# Mutating a minibinder against a pyridoxamine 5'-phosphate oxidase family protein

The target was a pyridoxamine 5'-phosphate oxidase family protein.

Target sequence: MALSKEEREQFLAEPHTAALSVSAGDKRGPLTVPVWYQYAPGGEPWVLTGEGSRKHRLIETQGEFTLMVQRLDPTVRYVAVDGPVSRIEPGTDELLVEVTKRYLPPEAVEPYLEIARREHGPSVVIHMKPEHWLSADLGGF

Starting binder: GKKSKKEVIEAFLKLIYSFNHGSGEIPPEFAGLTIEKLLKLIDENSDNMSPSMTDFMKKFFSELAQAFGLKNFKELAETLKDLQ

In silico complex, binder last:
Amino acid sequence: MALSKEEREQFLAEPHTAALSVSAGDKRGPLTVPVWYQYAPGGEPWVLTGEGSRKHRLIETQGEFTLMVQRLDPTVRYVAVDGPVSRIEPGTDELLVEVTKRYLPPEAVEPYLEIARREHGPSVVIHMKPEHWLSADLGGF
Amino acid sequence: GKKSKKEVIEAFLKLIYSFNHGSGEIPPEFAGLTIEKLLKLIDENSDNMSPSMTDFMKKFFSELAQAFGLKNFKELAETLKDLQ
Repeated sequence: MALSKEEREQFLAEPHTAALSVSAGDKRGPLTVPVWYQYAPGGEPWVLTGEGSRKHRLIETQGEFTLMVQRLDPTVRYVAVDGPVSRIEPGTDELLVEVTKRYLPPEAVEPYLEIARREHGPSVVIHMKPEHWLSADLGGF
Repeated sequence: GKKSKKEVIEAFLKLIYSFNHGSGEIPPEFAGLTIEKLLKLIDENSDNMSPSMTDFMKKFFSELAQAFGLKNFKELAETLKDLQ
């Protein structure tokens, strides 16, 4: 069964690891990679990634991308959302801390941030206007 | 060889970092691993991690496998191994 608007937005607001998909141009399948993202119902999802990464370059070229999240327990459920990029801005330490705390247990946050800061390179935050939704809850298995 | 608690945690966090901020390619240290082998590695090193960290790592990589299909991720790893 498809989810209601409230149900799909609430599910996307949970910290699932997303599959990001973006067209890779002619004669290639889309780039599909795991990402962390932030989202609040009624708002725009955003991702934080390395400046000049393959994701970043393809998203800039294509002007749109898809996020899909899922779970298998307690029921099989997925939500996919796609839409145009609304803005791309320089990433910040505050955004890195925010998304890191969303996904990691407290004890892993500082060790992860040390890695992220040591691996150092400029990052971008990419916002998408959520325009097209696909969702289903397929029940327990 | 037995690794320190800090070294084990750092290795897994580097893998997660590579997926989030890099190309999404599997780091060389983990080349050739399937998700099944990775989950076994997490279990084998559970004495070096807290229960909450072990649960997190298992959940993260299980969800990754579900999102990308265990066979697809495994097939990619097998393809790369054949090219080497």

All structures and outcomes here are computed predictions, untested by experiment.

## Candidate 1

With lysine in place of Asn20, isoleucine in place of Phe56 and leucine in place of Phe60, the binder was predicted to bind more loosely. Asn20 had hydrogen-bonded to the target's Trp36 backbone and Tyr112, while the phenylalanines had covered its Leu104, Pro105 and Thr17. The new complex was too uncertain to interpret, and the starting design stayed.

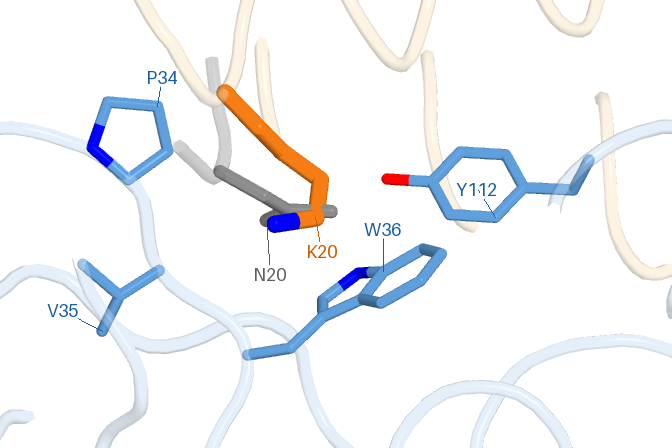
Lysine in place of Asn20 near target Trp36 and Tyr112, with the old side chain gray, the new one orange and the target's residues blue. The close-ups each come from a single predicted structure, whose polar contacts are dashed; a bond that most other predictions lack is treated as absent in the text.

## Candidate 2

Glutamine in place of Ile16 and proline in place of Ser52 did essentially nothing to predicted binding. Glutamine still lay against target Trp36 and Tyr112, while proline gave up serine's hydrogen bond to target Glu107, suggesting that bond was dispensable. Neither was kept.

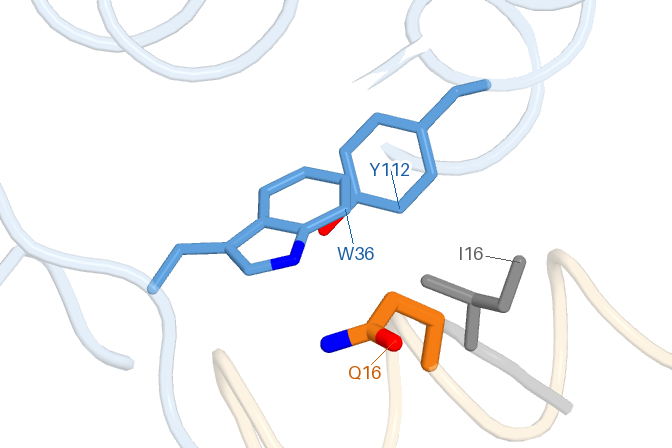
Glutamine in place of Ile16, with target Trp36 and Tyr112.

## Candidate 3

With arginine in place of both Lys14 and Met53, predicted binding strength shrank, and the pair was dropped. The original residues had rested on target Ile115 and Ala108, respectively. Arginine may be too polar for methionine's niche, but no reliable structure emerged to separate the mutations.

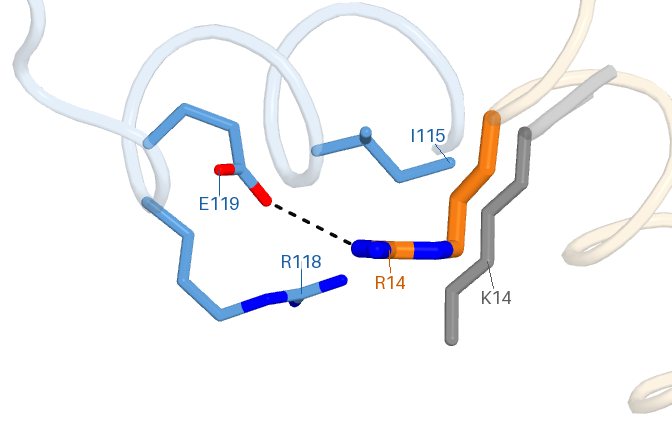
Arginine in place of Lys14, with target Ile115, Arg118 and Glu119.

## Candidate 4

Modelled engagement of the target persisted unchanged with valine in place of Ile16. Although a carbon smaller, valine still reached target Trp36 and Tyr112, which apparently sufficed. Isoleucine stayed.

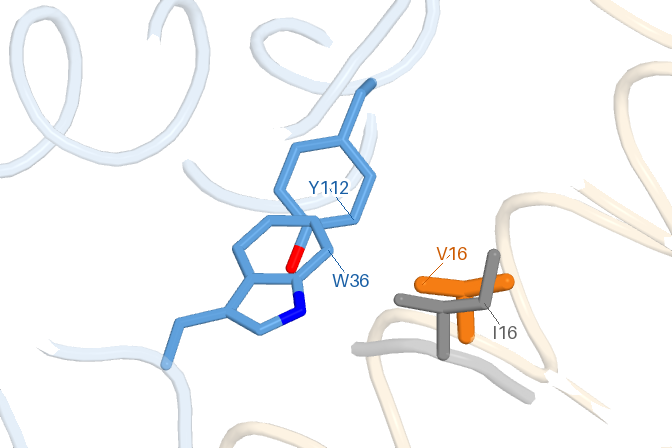
Valine in place of Ile16, with target Trp36 and Tyr112.

## Candidate 5

Introduced together, glutamine in place of Tyr17 and histidine in place of Asn20 produced a predicted loss in binding. Glutamine lost tyrosine's contact with target Glu119. Histidine hydrogen-bonded to target Trp36 but lacked asparagine's bonds to that residue's backbone and to target Tyr112. Either could have been responsible, and both were discarded.

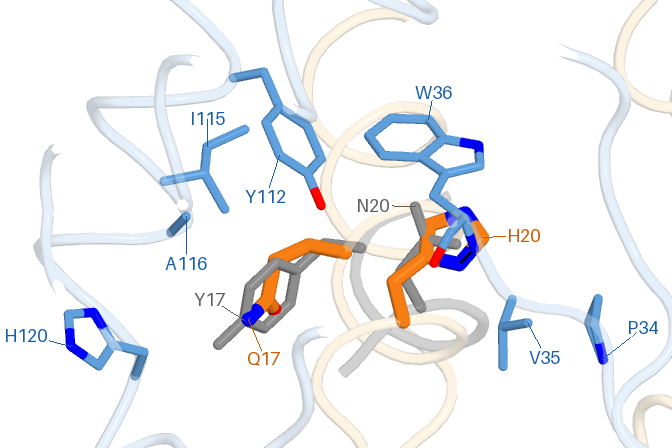
Histidine in place of Asn20 and glutamine in place of Tyr17, with target Trp36 and Tyr112.

## Candidate 6

Given tryptophan in place of both Tyr17 and Gly22, and valine in place of Gln66, the binder was expected to bind about as before. The tryptophans added contacts with target His120 and Thr49, perhaps offset by the binder's Asn20 losing its bond to the target's Trp36 backbone. None was retained.

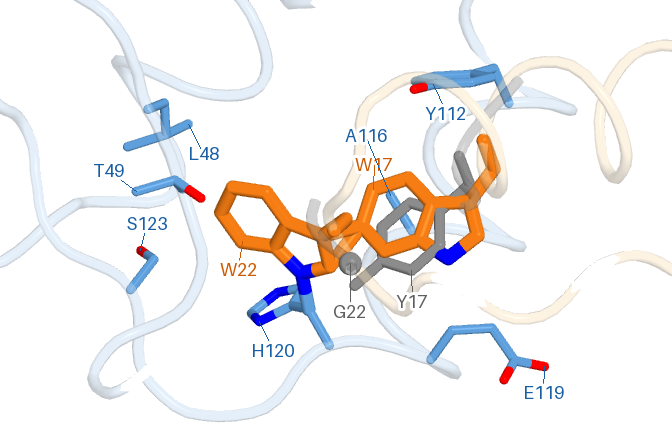
Tryptophan in place of Tyr17 and Gly22, with target Thr49, Tyr112 and His120.

## Candidate 7

The predicted effect of phenylalanine in place of Leu13 and lysine in place of Phe60 was to reduce binding, so neither was kept. Leu13 had nestled among target Pro111, Tyr112 and Ile115, and Phe60 against target Thr17. Crowding or a buried charge could explain it, though the binder could not be placed reliably.

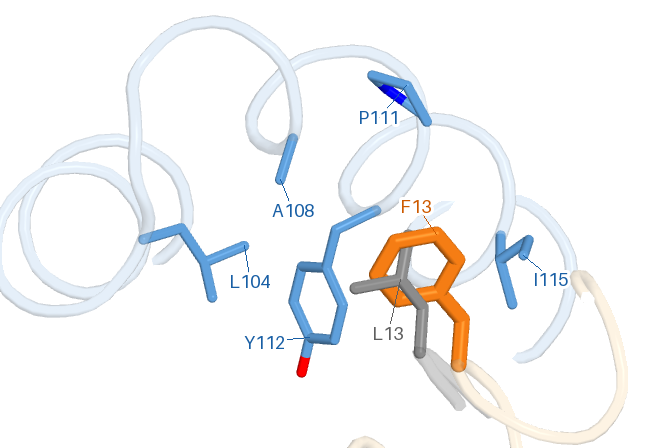
Phenylalanine in place of Leu13, with target Pro111, Tyr112 and Ile115.

## Candidate 8

With lysine in place of Leu13 and glutamate in place of Ile16, computed binding strength fell sharply. No dependable structure resulted, but charges probably suited the largely nonpolar surface of target Trp36, Pro111, Tyr112 and Ile115 poorly. The start remained the best design so far.

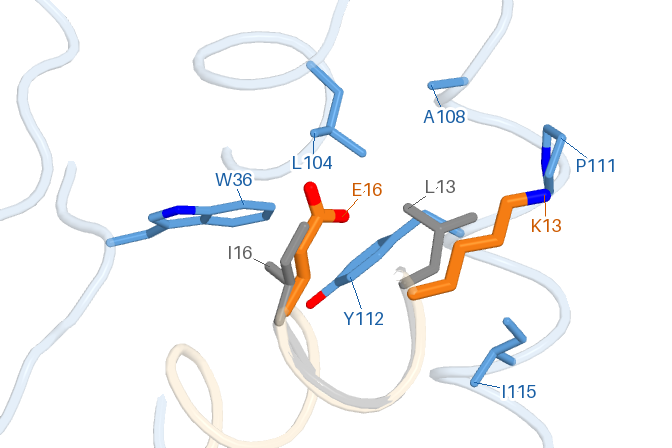
Lysine in place of Leu13 and glutamate in place of Ile16, with target Trp36, Pro111 and Tyr112.

## Candidate 9

Predicted engagement intensified with phenylalanine in place of His21 and glutamine in place of Ala67, and both were carried forward. Position 21 traded hydrogen bonds with target Gly50 and Tyr112 for packing against target Leu48, Thr49, Leu96 and Ser123. Glutamine only brushed the target around Ala19 and Gln70, though more broadly than alanine had. Neither mutation could be credited alone.

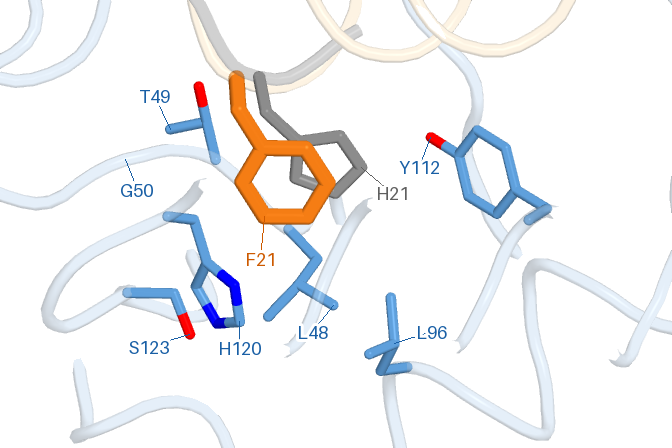
Phenylalanine in place of His21, with target Leu48, Thr49, Leu96 and Ser123.

## Candidate 10

Introduced into the best design so far, aspartate in place of Phe21 and valine in place of Thr54 produced no net change in predicted binding. Position 54 had no lasting target contact either way. Aspartate exchanged the ring's packing for a backbone hydrogen bond to target Lys55, suggesting the ring was not essential. Neither was adopted.

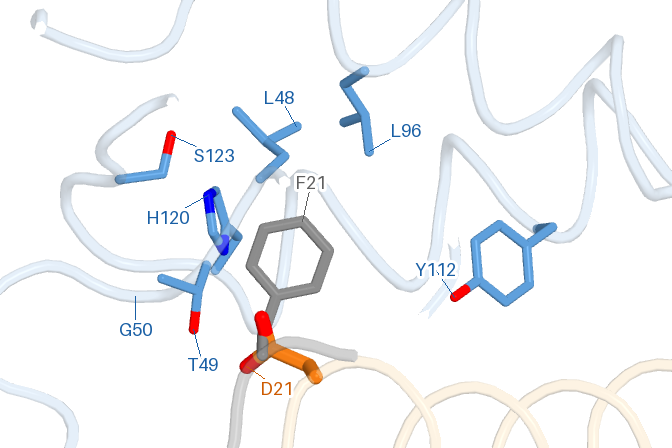
Aspartate in place of Phe21, with target Leu48, Thr49 and Leu96.

## Candidate 11

Once alanine stood in place of Asn20, the binder was predicted to bind more tightly. Alanine kept the contact with target Trp36 while shedding asparagine's hydrogen bonds. Burying an amide means stripping away its water, and those bonds may not have repaid the cost. Alanine was carried forward.

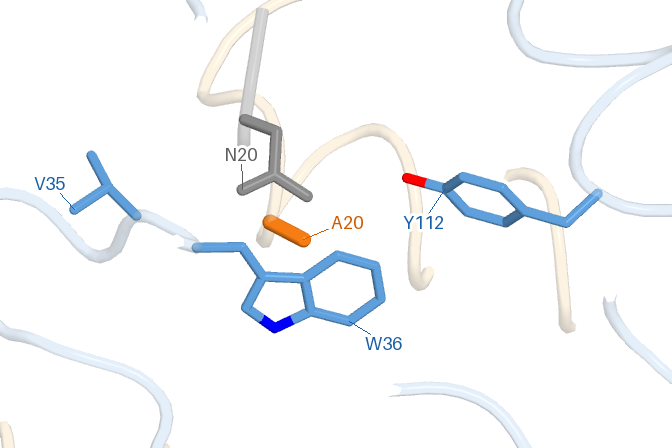
Alanine in place of Asn20, with target Val35, Trp36 and Tyr112.

## Candidate 12

Histidine in place of Phe21 did essentially nothing to computed binding. Hydrogen bonds to target Thr49 and Tyr112 replaced packing against target Thr49, Gly50 and His120 and a bond to its Lys55, apparently an even trade. Phenylalanine stayed.

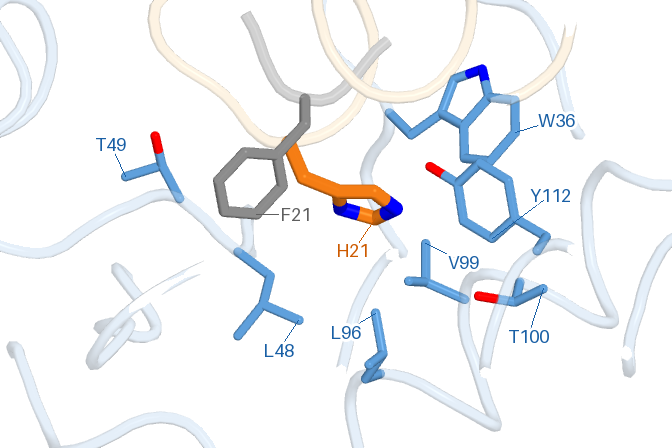
Histidine in place of Phe21, with target Thr49 and Tyr112.

## Candidate 13

With histidine in place of Ala20 and asparagine in place of Met53, predicted binding strength dropped steeply, and both were rejected. Histidine spread across target Pro34, Val35 and Trp36, while asparagine lost methionine's contact with target Ala108. Both put polar groups where nonpolar ones had packed, a plausible cost at either site.

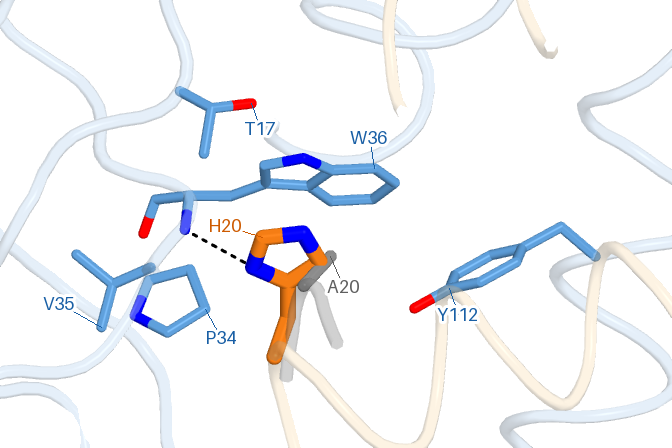
Histidine in place of Ala20, with target Pro34, Val35 and Trp36.

## Candidate 14

Modelled engagement waned greatly with tyrosine in place of Ile16, so isoleucine stayed. It had sat against target Trp36, where valine and glutamine were tolerated. The ring was probably too bulky, although the new complex was too uncertain to show a clash.

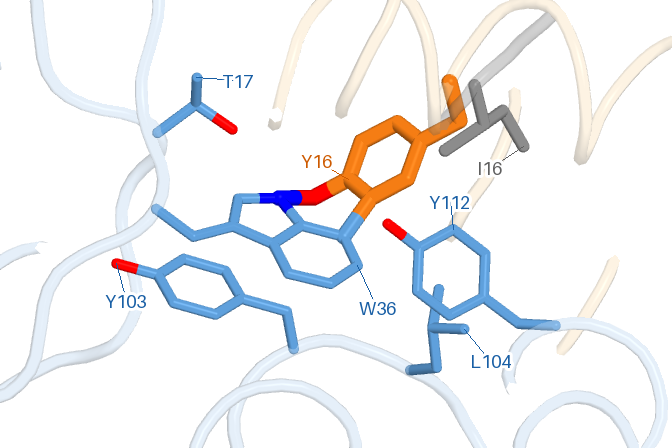
Tyrosine in place of Ile16, with target Trp36, Tyr103 and Leu104.

## Candidate 15

Together, glutamine in place of Ala20, arginine in place of Phe21 and asparagine in place of Gln84 produced a loss in predicted binding. The new glutamine hydrogen-bonded to the target's backbone at Trp36, and arginine at Gly121 and Pro122, while position 84 lost its bond to target Arg54. The added bonds perhaps failed to pay for burying polar groups. None was kept.

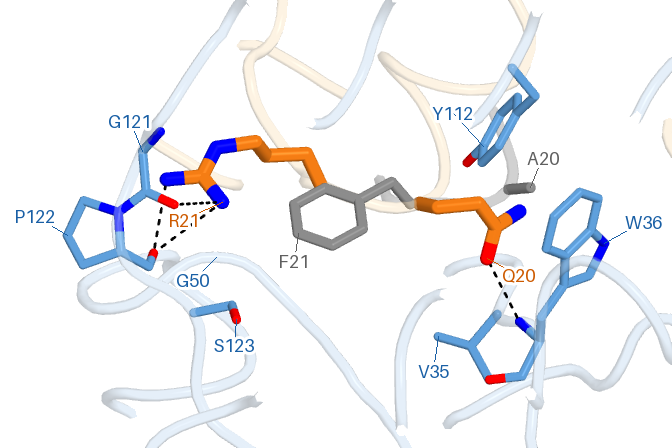
Arginine in place of Phe21 and glutamine in place of Ala20, with target Trp36, Gly121 and Pro122.

## Candidate 16

With isoleucine in place of Ala20, histidine in place of Phe21 and tryptophan in place of Leu83, the binder was predicted to bind more tightly, and all three were carried forward. Isoleucine reached beyond target Trp36 to Pro34 and Val35, histidine made no persistent contact, and tryptophan covered target Val33 and Pro34 as leucine had. Broader nonpolar packing seemed the likely reason, though no mutation's share was isolated.

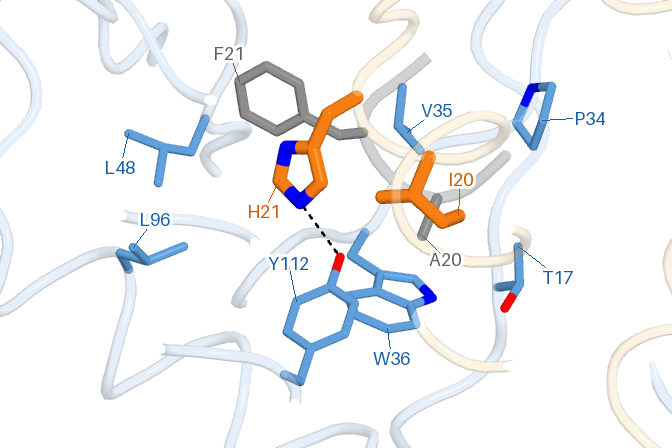
Histidine in place of Phe21 and isoleucine in place of Ala20, with target Pro34, Val35 and Trp36.

## Candidate 17

What serine in place of Ile20 did to predicted binding was to reduce it greatly. Serine hydrogen-bonded to target Tyr112 and, backbone to backbone, to target Trp36, but no longer touched the neighbouring Pro34 and Val35. This single mutation argued that nonpolar coverage mattered more here than hydrogen bonds. Isoleucine stayed.

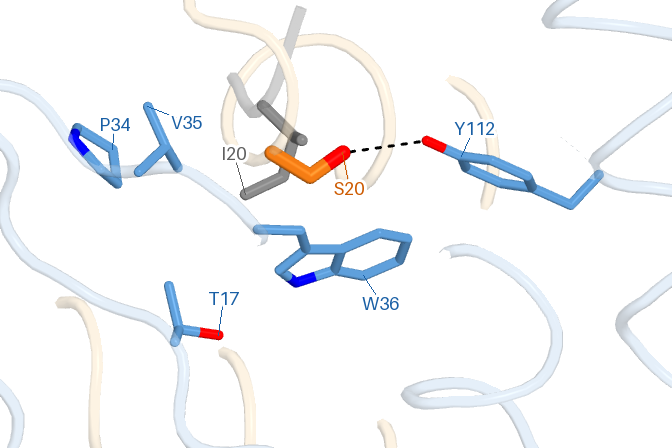
Serine in place of Ile20, with target Pro34, Val35, Trp36 and Tyr112.

## Candidate 18

With aspartate in place of Leu13, computed binding strength shrank. Leucine had touched target Ala108, Pro111 and Tyr112; aspartate left the first two, meeting target Ile115 and hydrogen-bonding to the Tyr112 backbone. A carboxylate was presumably a poor match for this greasy patch, and leucine was retained.

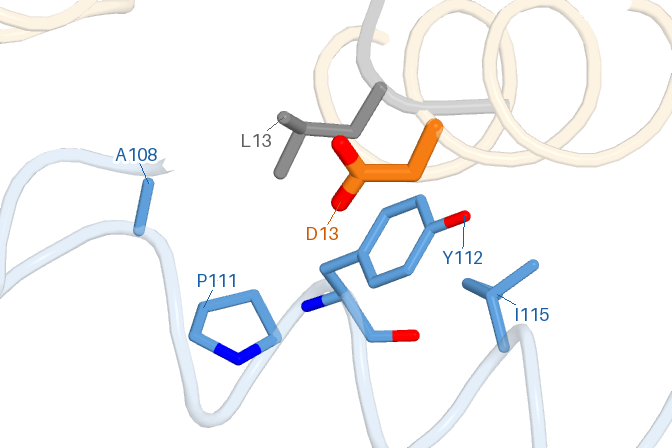
Aspartate in place of Leu13, with target Ala108, Pro111, Tyr112 and Ile115.

## Candidate 19

Predicted engagement waned with asparagine in place of Ser50, so serine stayed. Both residues hydrogen-bonded from this loop to target Glu107, leaving the loss unexplained locally. Elsewhere, the binder's Lys14 came near the like-charged target Arg118, which may have contributed.

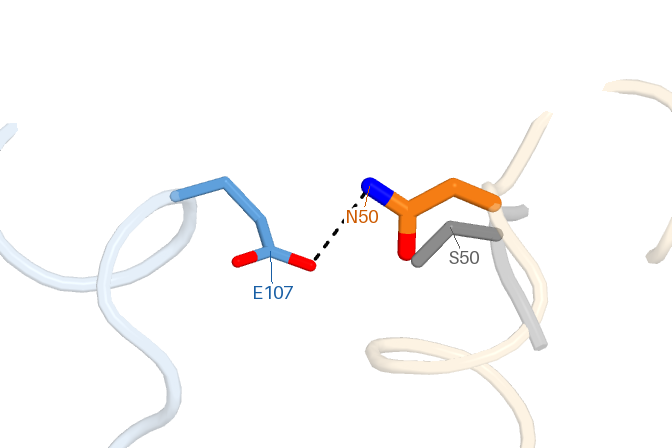
Asparagine in place of Ser50, with target Glu107.

## What the target wants from a binder

Candidate 16 was the best overall, predicted to bind far better than the start. It carried Ile20, Gln67 and Trp83, with position 21 back at histidine.

Final binder: GKKSKKEVIEAFLKLIYSFIHGSGEIPPEFAGLTIEKLLKLIDENSDNMSPSMTDFMKKFFSELAQQFGLKNFKELAETLKDWQ

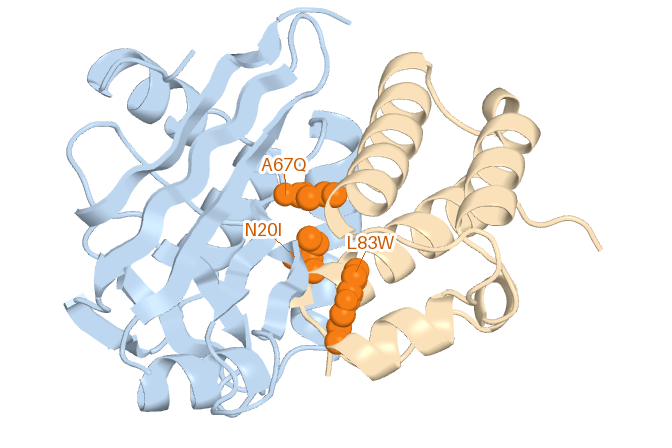
The final complex, with the target pale blue, the binder pale orange and the side chains that differ from the start as orange spheres.

The predictions favored a largely nonpolar face on the binder's first helix. Position 20 did best with an aliphatic side chain, with isoleucine covering target Pro34, Val35 and Trp36. Position 16 suited a modest, uncharged residue against target Trp36. Leu13 and Tyr17 lay along the target helix bearing Tyr112, where the binder's Lys14 formed a salt bridge with target Glu119.

In the final model, the binder's Met53, Phe56 and Phe60 covered target Ala108, Leu104 and Trp36, respectively, while its Leu64, Phe68 and Trp83 gathered around target Pro34, though none of these was varied alone. Serine was preferred to asparagine at position 50, opposite target Glu107, whereas position 21 accepted phenylalanine, histidine or aspartate.

The predictions disfavored charge at position 13, a bulky ring at 16 and polar side chains at 20, even those that brought extra hydrogen bonds.